# Fitting a minibinder to a charged, tyrosine-bearing site on an RrF2 regulator

This site on a bacterial RrF2 family transcriptional regulator mixes arginines, tyrosines and a loop with exposed backbone. That poses a chemical problem: a binder has to cover the aromatic surfaces while supplying new partners for the charged and polar groups it takes out of water. The candidate here was a 74-residue helical minibinder. All structures and binding effects below were predicted computationally, not measured.

Target sequence: MRLSTRGRYGMRVLLELALNYGKGPISVKEISKKQGLSKGYVEHIIVALQKAGIVKTIRGKEGGCSLAREPAKISVAEALNVLEGPLSPVECIEDIRLCRRVKVCAVRDVWVGLKTTIENFLRSITLADLVKIHREKIGSEQILMYYI

Starting binder: QRYSRREMRELFDEAYAYLIEQLGEDKLRRLLRLGGRDESGRFSSELVDAVERFIDENDLDDEFANAMFKSLDQ

The two are predicted to dock like this:
Amino acid sequence: MRLSTRGRYGMRVLLELALNYGKGPISVKEISKKQGLSKGYVEHIIVALQKAGIVKTIRGKEGGCSLAREPAKISVAEALNVLEGPLSPVECIEDIRLCRRVKVCAVRDVWVGLKTTIENFLRSITLADLVKIHREKIGSEQILMYYI
Amino acid sequence: QRYSRREMRELFDEAYAYLIEQLGEDKLRRLLRLGGRDESGRFSSELVDAVERFIDENDLDDEFANAMFKSLDQ
């Protein structure tokens, strides 16, 4: 299973919004600059997230984008579902005919179990957790550079 | 940089051929004149979706993806 370009870039946009949460809105231009992404593509992602109620936009010269809820209340599962649609390792095997009429097929049960495991894992991680991980990585990197 | 200058040029040529197939030459030409934007002034969803499909179907990395989308920004 591979995440799409939209999913990967969407999570980077959401990380930037989560990092800035509580500091006022952040512009598409600034997100684009900080993440090194196309401004037009960032705008495209923001529209999708806004339609889903994950992001809100504020008009005006002091406007921009922010998360619509606290980072701790937005799971990675919710975010990826908006960006990717349902995450399923099973789509490439949805054509397996042996599972059409047999609900207890062992192979299908394994794939359903994998899907459930992936969903549960992603549901356990929030945008606040991503912020924490990001800050820990930057902190470690700065410490290493300082002592080198 | 994962791609040489020649490799990047070849990938862009392939991407544009794919976009012509997906959108039609006249529509693509119109969109590119507007910086990939439709009449609303936003990136065309149809163009973005087609670029995403090309990237994902060819398992291209973020270096190519970013270069492709940035080439549409003016």

Each round changed the parent, meaning the best design up to that point. Changes always refer to the binder, and target residues are labelled as such.

## Round 1: E52S

Binder E52, in helix 3, lay against target R6 and Y41, forming a salt bridge with the first and a hydrogen bond with the second. Predicted binding with E52S worsened sharply, and the parent was kept. The variant could not be placed reliably on the target. Serine is short and uncharged, so it probably could not replace either polar interaction.

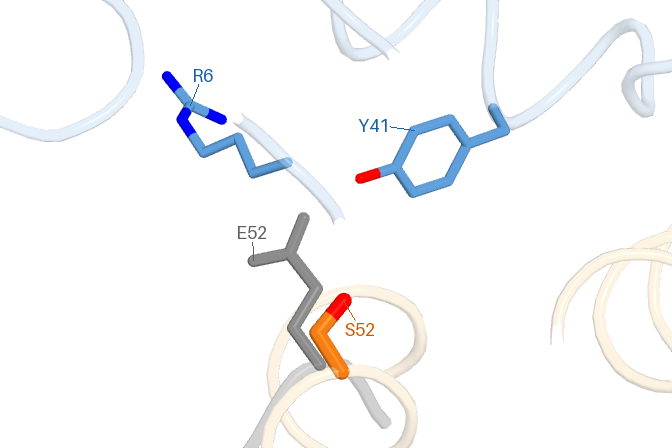
E52S beside target R6 and Y41, with the old side chain gray, the new one orange and target residues blue. The close-ups each come from a single predicted structure, whose polar contacts are dashed; the text follows the consensus of the predictions, so the two can differ.

## Round 2: F69H

In helix 4, binder F69 rested on target Y41, while its backbone hydrogen-bonded to target S38. Variant F69H behaved in the model as a severely compromised binder and was dropped. No dependable bound arrangement emerged. Histidine keeps a ring, but a smaller, more polar one that likely made a poor partner for the tyrosine.

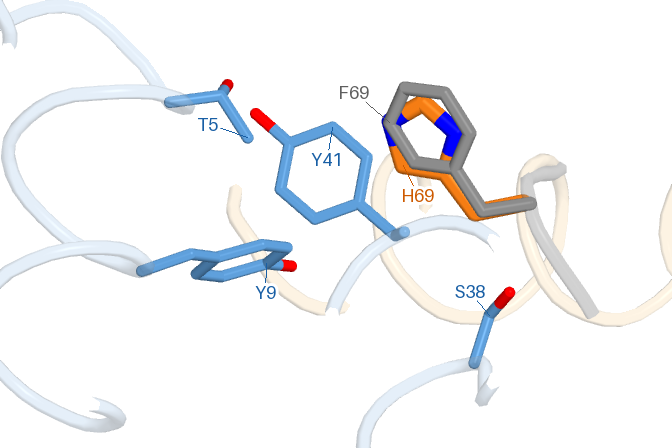
F69H with target T5, Y9, S38 and Y41.

## Round 3: F69W

This change enlarged the ring that met target Y41. Computed target engagement was reduced relative to the parent, which stayed. W69 touched target Y9, S38 and Y41, but its backbone hydrogen bond to S38 was gone, and binder K70 lost contact with target L37. The bulkier indole may have disturbed the fit along that loop.

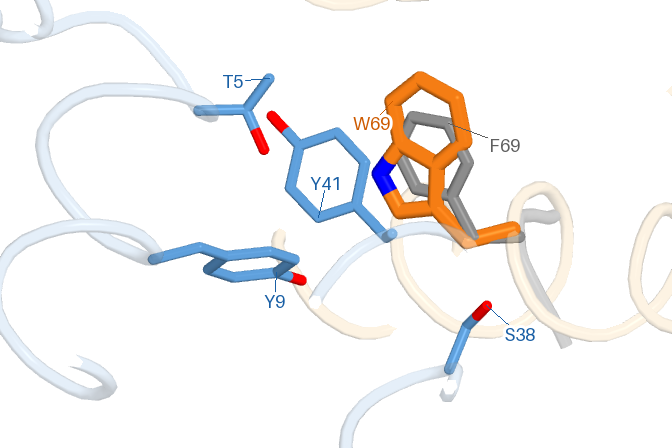
F69W among target T5, Y9, S38 and Y41.

## Round 4: D59R

D59R reversed the charge of a binder loop residue that formed a salt bridge with target R2. Predicted affinity held about steady, and the change was not adopted. R59 put a positive charge near that same arginine. The lack of a clear penalty suggests this pairing contributed little, perhaps because water screened it.

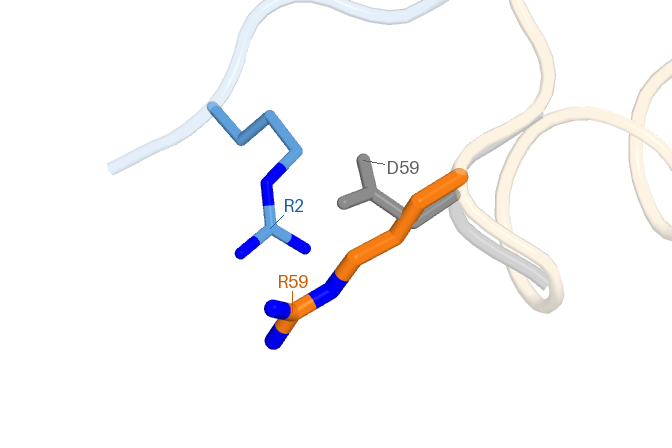
D59R next to target R2.

## Round 5: E52Q

E52Q swapped the carboxylate engaging target R6 and Y41 for an amide of similar size. Modelled recognition of the target deteriorated greatly, so the parent stood. There was no trustworthy complex to inspect. Since glutamine retains the reach that serine lacked, the two results point to a need for the negative charge itself.

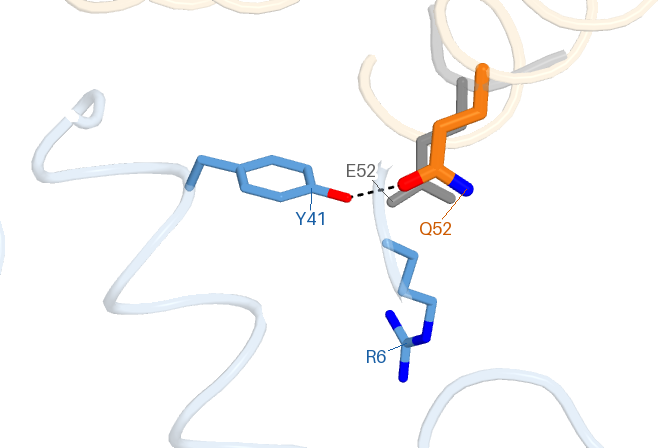
E52Q with target R6 and Y41.

## Round 6: F69R

Here arginine replaced the phenyl ring lying on target Y41. The complex was predicted to form far less readily, and F69 stayed. The model found no convincing placement for the variant. Plausibly, a flexible cation both gave up the ring packing and sat badly near the target's own arginines.

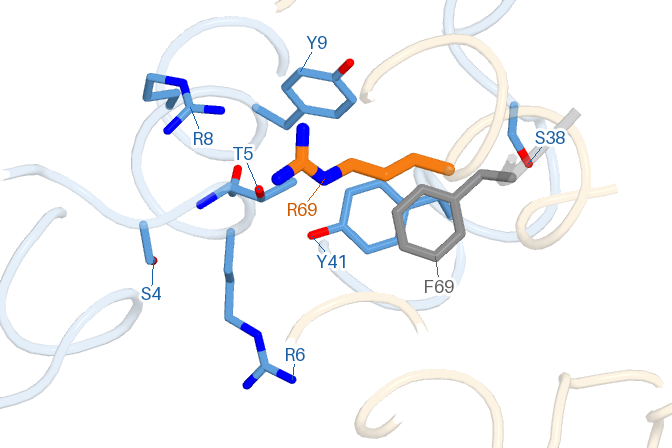
F69R laid onto the parent's pose, with target S4, T5, R6, R8, Y9, S38 and Y41.

## Round 7: F43L

Binder F43 reached from a loop to target G40 and Y41. Predicted binding with F43L improved, making this the new parent. L43 kept only the glycine contact. Elsewhere, binder R42 settled against target E43 and binder D73 against target S38 and K39, while binder R37 lost its salt bridge to target E43. The smaller side chain may have let its neighbours seat more closely.

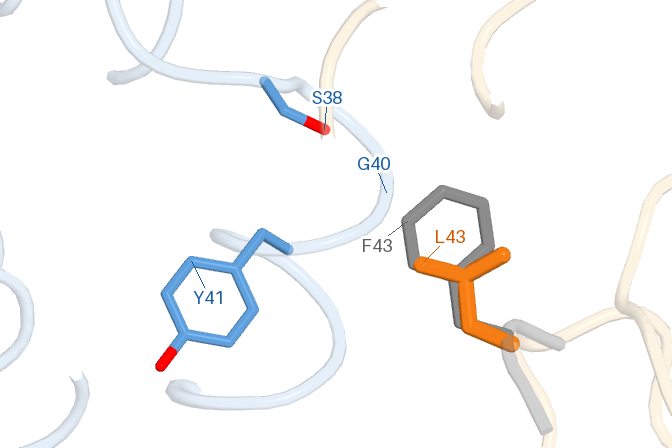
F43L near target S38, G40 and Y41.

## Round 8: L43M/S45V/D62A

In the parent, L43 touched target G40, S45 grazed target H44, and D62 formed a salt bridge with target R8 while contacting target Y9. The triple variant behaved as a much weaker binder in the prediction and was discarded.

M43 still met the glycine and V45 leaned on the histidine. A62 kept the tyrosine contacts but lost the salt bridge, and binder N66 lost its hydrogen bond to the backbone of target G36. Removing the acid is a reasonable suspect, although no change was tested alone.

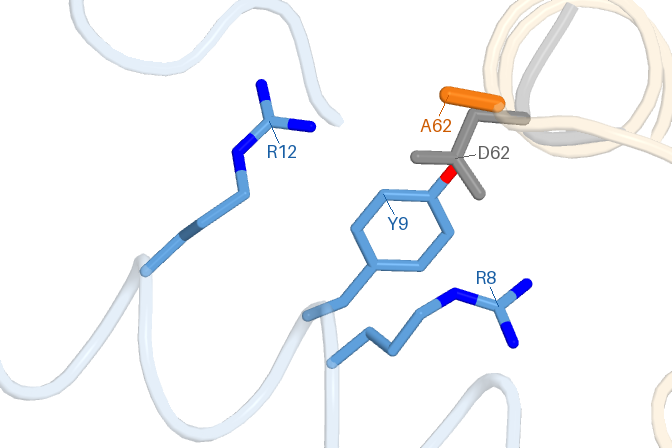
D62A with target R8, Y9 and R12.

## Round 9: D59E/N66M/D73N

Binder D59 paired with target R2, and binder N66 bonded to the backbone of target G36. Binder D73 hydrogen-bonded to target S38 and the backbone of target K39 and G40. Together, the three changes reduced computed engagement, and none was kept.

M66 found packing against target Y9, L37 and S38, but E59 only brushed target R2, and N73 hardly reached target G40. Binder F69 also lost its backbone hydrogen bond. The new nonpolar contacts apparently did not repay the lost polar network, though the blame cannot be divided.

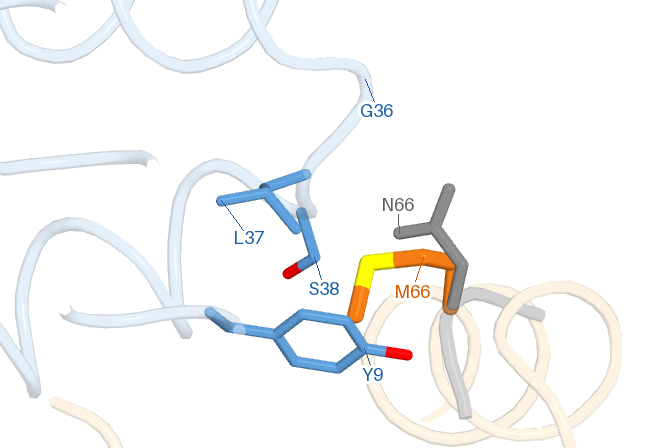
N66M beside target Y9, G36, L37 and S38.

## Round 10: F69W

F69W was now made in the L43 parent, where F69 still contacted target S38 and Y41. Predicted affinity fell steeply, leaving the parent in place. W69 retained both the backbone hydrogen bond and the tyrosine packing, and binder R37 regained its salt bridge to target E43. These contacts do not explain the drop.

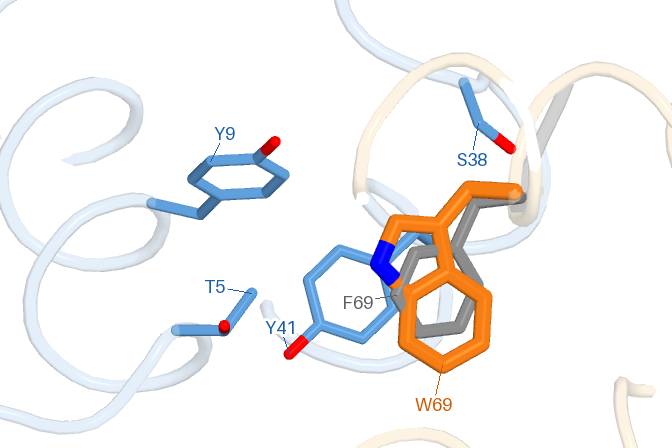
F69W with target T5, Y9, S38 and Y41.

## Round 11: R42K/D59E/L60M

All three positions lay in binder loops: R42 against target E43 and V47, D59 paired with target R2, and L60 just within reach of target R8. With these changes made, modelled recognition improved, and the variant became the parent.

K42 stayed on target E43, E59 added packing to the salt bridge with target R2, and M60 had no lasting target contact. Glutamate's extra length may have helped, but it gave no such contact in round 9, and the gain belongs to the set.

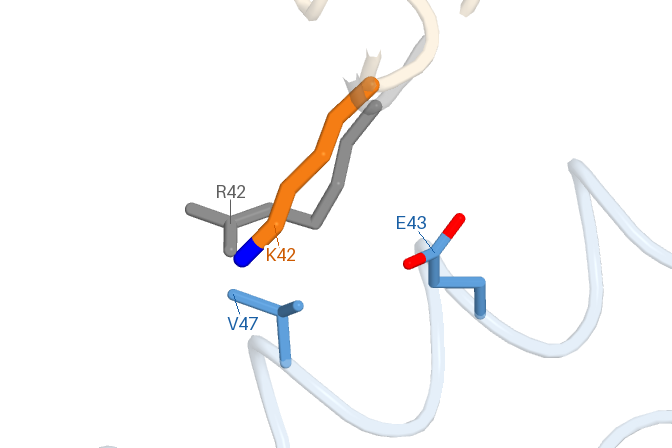
R42K with target E43 and V47.

## Round 12: F69W

Tryptophan replaced F69 in the updated parent, again at the contact with target S38 and Y41. The complex was expected to form much less readily, so the change was rejected. W69 added packing against target Y9, while binder D62 lost a hydrogen bond to that tyrosine, gaining a backbone one, and binder A65 lost contact with it. Binder D56 also lost a hydrogen bond to target T5. Here the larger ring may have displaced its neighbours.

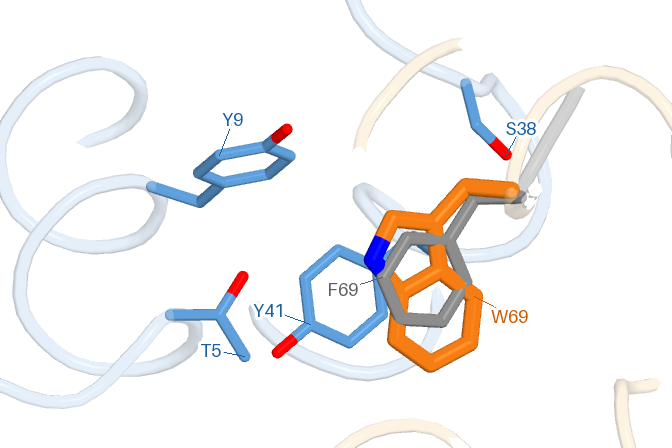
F69W alongside target T5, Y9, S38 and Y41.

## Round 13: V48Y/D62M/D73S

Binder V48, in helix 3, sat against target Y41 and H44. Binder D62 engaged target R8 and Y9, and binder D73 held target S38 through G40. Predicted binding with this combination worsened, and the parent was retained.

Y48 additionally reached target G40, and M62 lay against target Y9 and R12 without the salt bridge. S73 made no persistent contact. As in round 9, trading polar interactions for packing seemed unfavorable, though individual effects were unresolved.

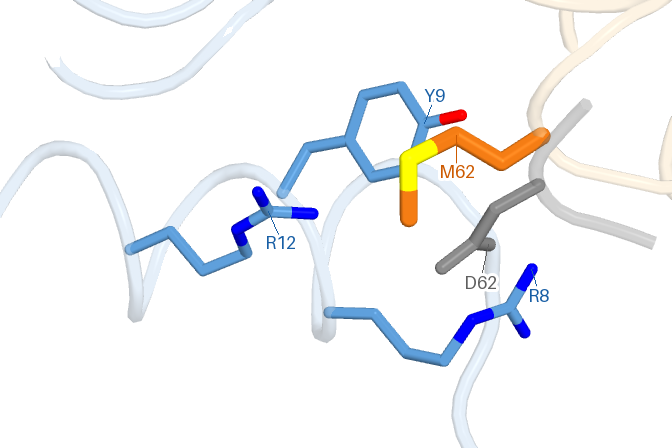
D62M near target R8, Y9 and R12.

## Round 14: Q22E

Binder Q22, in helix 1, had no stable contact with the target. Variant Q22E was modelled as roughly equivalent to the parent and was not carried forward. E22 also stayed clear, probably too distant for its charge to matter.

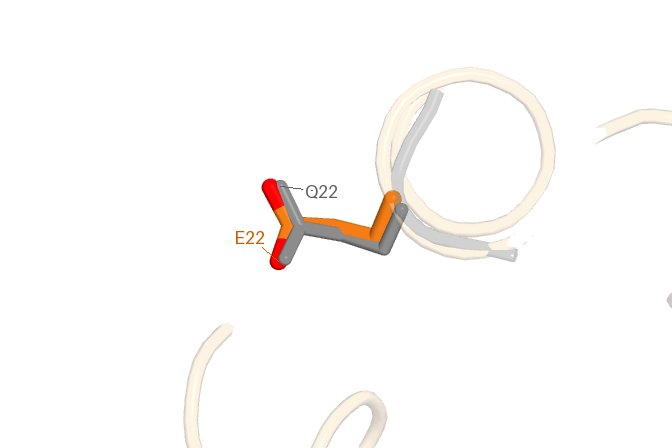
Q22E, with no target residue close enough to draw.

## Round 15: L72F

Binder L72, in helix 4, made no sustained target contact. The computed effect of L72F was improved engagement, and it became part of the parent. F72 did not engage the target either, so direct contacts offer no explanation. Better packing within the binder is one possibility.

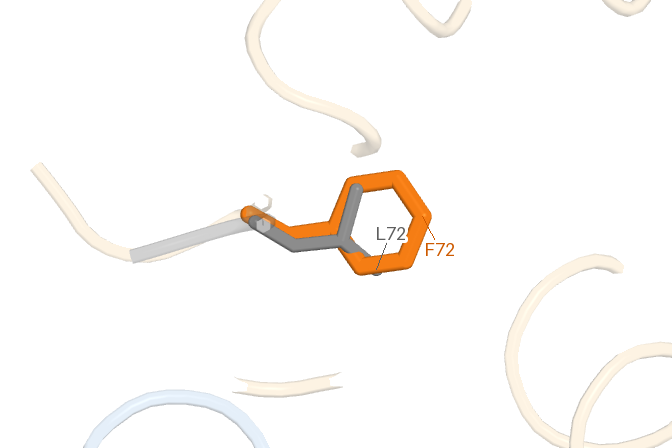
L72F, with no target residue within drawing distance.

## Round 16: R5E/L34N/F69W

Binder R5 in helix 1 and L34 in helix 2 lacked regular target partners, whereas binder F69 met target S38 and Y41. With all three changes, predicted affinity fell, and the parent stayed. E5 and N34 remained off the interface, W69 kept both interactions, and binder N66 gained a hydrogen bond to target Y9. Nothing in those contacts accounts for the loss.

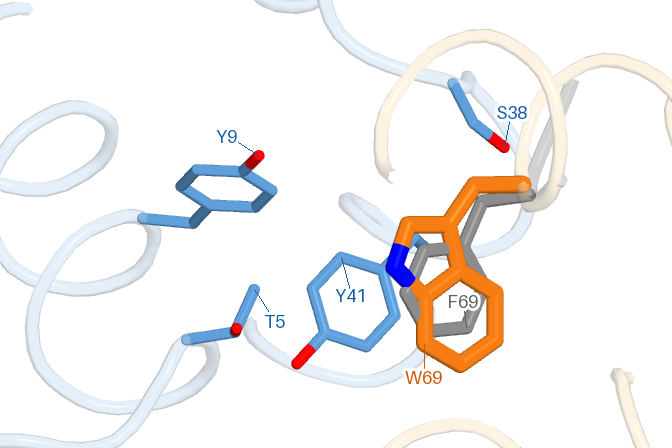
F69W with target T5, Y9, S38 and Y41.

## Round 17: F69W

F69W was made alone in the same parent, replacing the ring on target Y41. Modelled recognition deteriorated, and phenylalanine was retained. The contacts matched those in round 16, so tryptophan by itself could account for that loss. A subtle cost of accommodating the larger ring would fit all the F69W results.

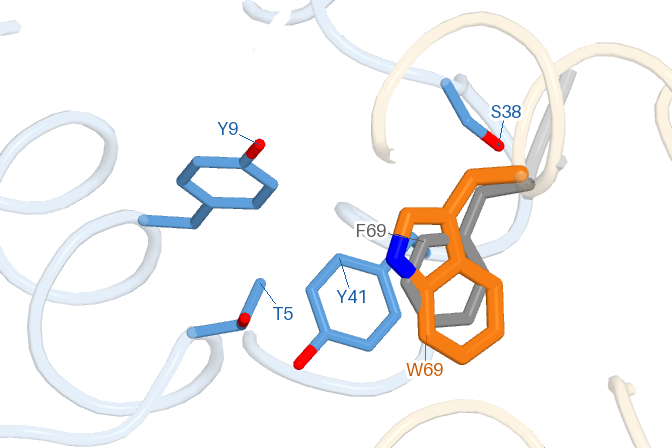
F69W beside target T5, Y9, S38 and Y41.

## The final design and what this target wants

The best design came from round 15 and carried R42K/F43L/D59E/L60M/L72F. It was predicted to bind far better than the start, with a confidently modelled interface.

Final binder: QRYSRREMRELFDEAYAYLIEQLGEDKLRRLLRLGGRDESGKLSSELVDAVERFIDENEMDDEFANAMFKSFDQ

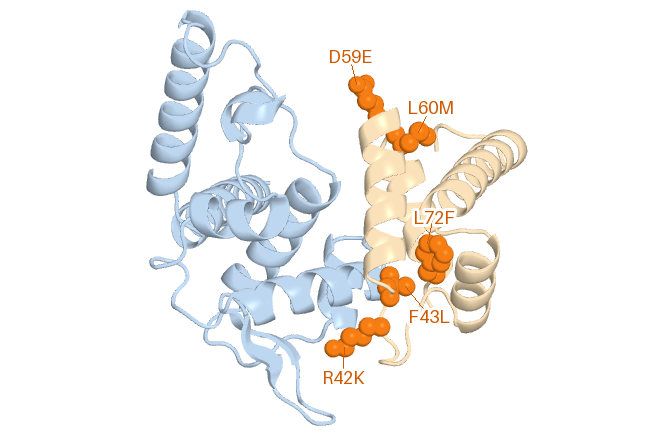
The final complex, with the target pale blue, the binder pale orange and side chains that differ from the start as orange spheres.

The predictions most clearly favor a glutamate at binder position 52, bridging target R6 and Y41, and a phenylalanine at 69, against that same tyrosine. They argue against serine or glutamine at 52, and against histidine, arginine or tryptophan at 69, even when tryptophan adds contacts.

They also favor aspartates at binder 62, facing target R8, and at 73, facing target S38 through G40, although that evidence came only from combined changes. Binder D49 paired with target R6, and binder D56 bonded to target T5, but neither was varied.

Elsewhere on the binder, the predictions prefer leucine over phenylalanine at 43, phenylalanine over leucine at 72, and K42, E59 and M60 as a group, while tolerating a charge reversal at 59. Overall, they favor refining the surroundings of a well-fitted phenyl ring and its flanking acids, and avoiding swaps that give up those acids for more hydrophobic contact.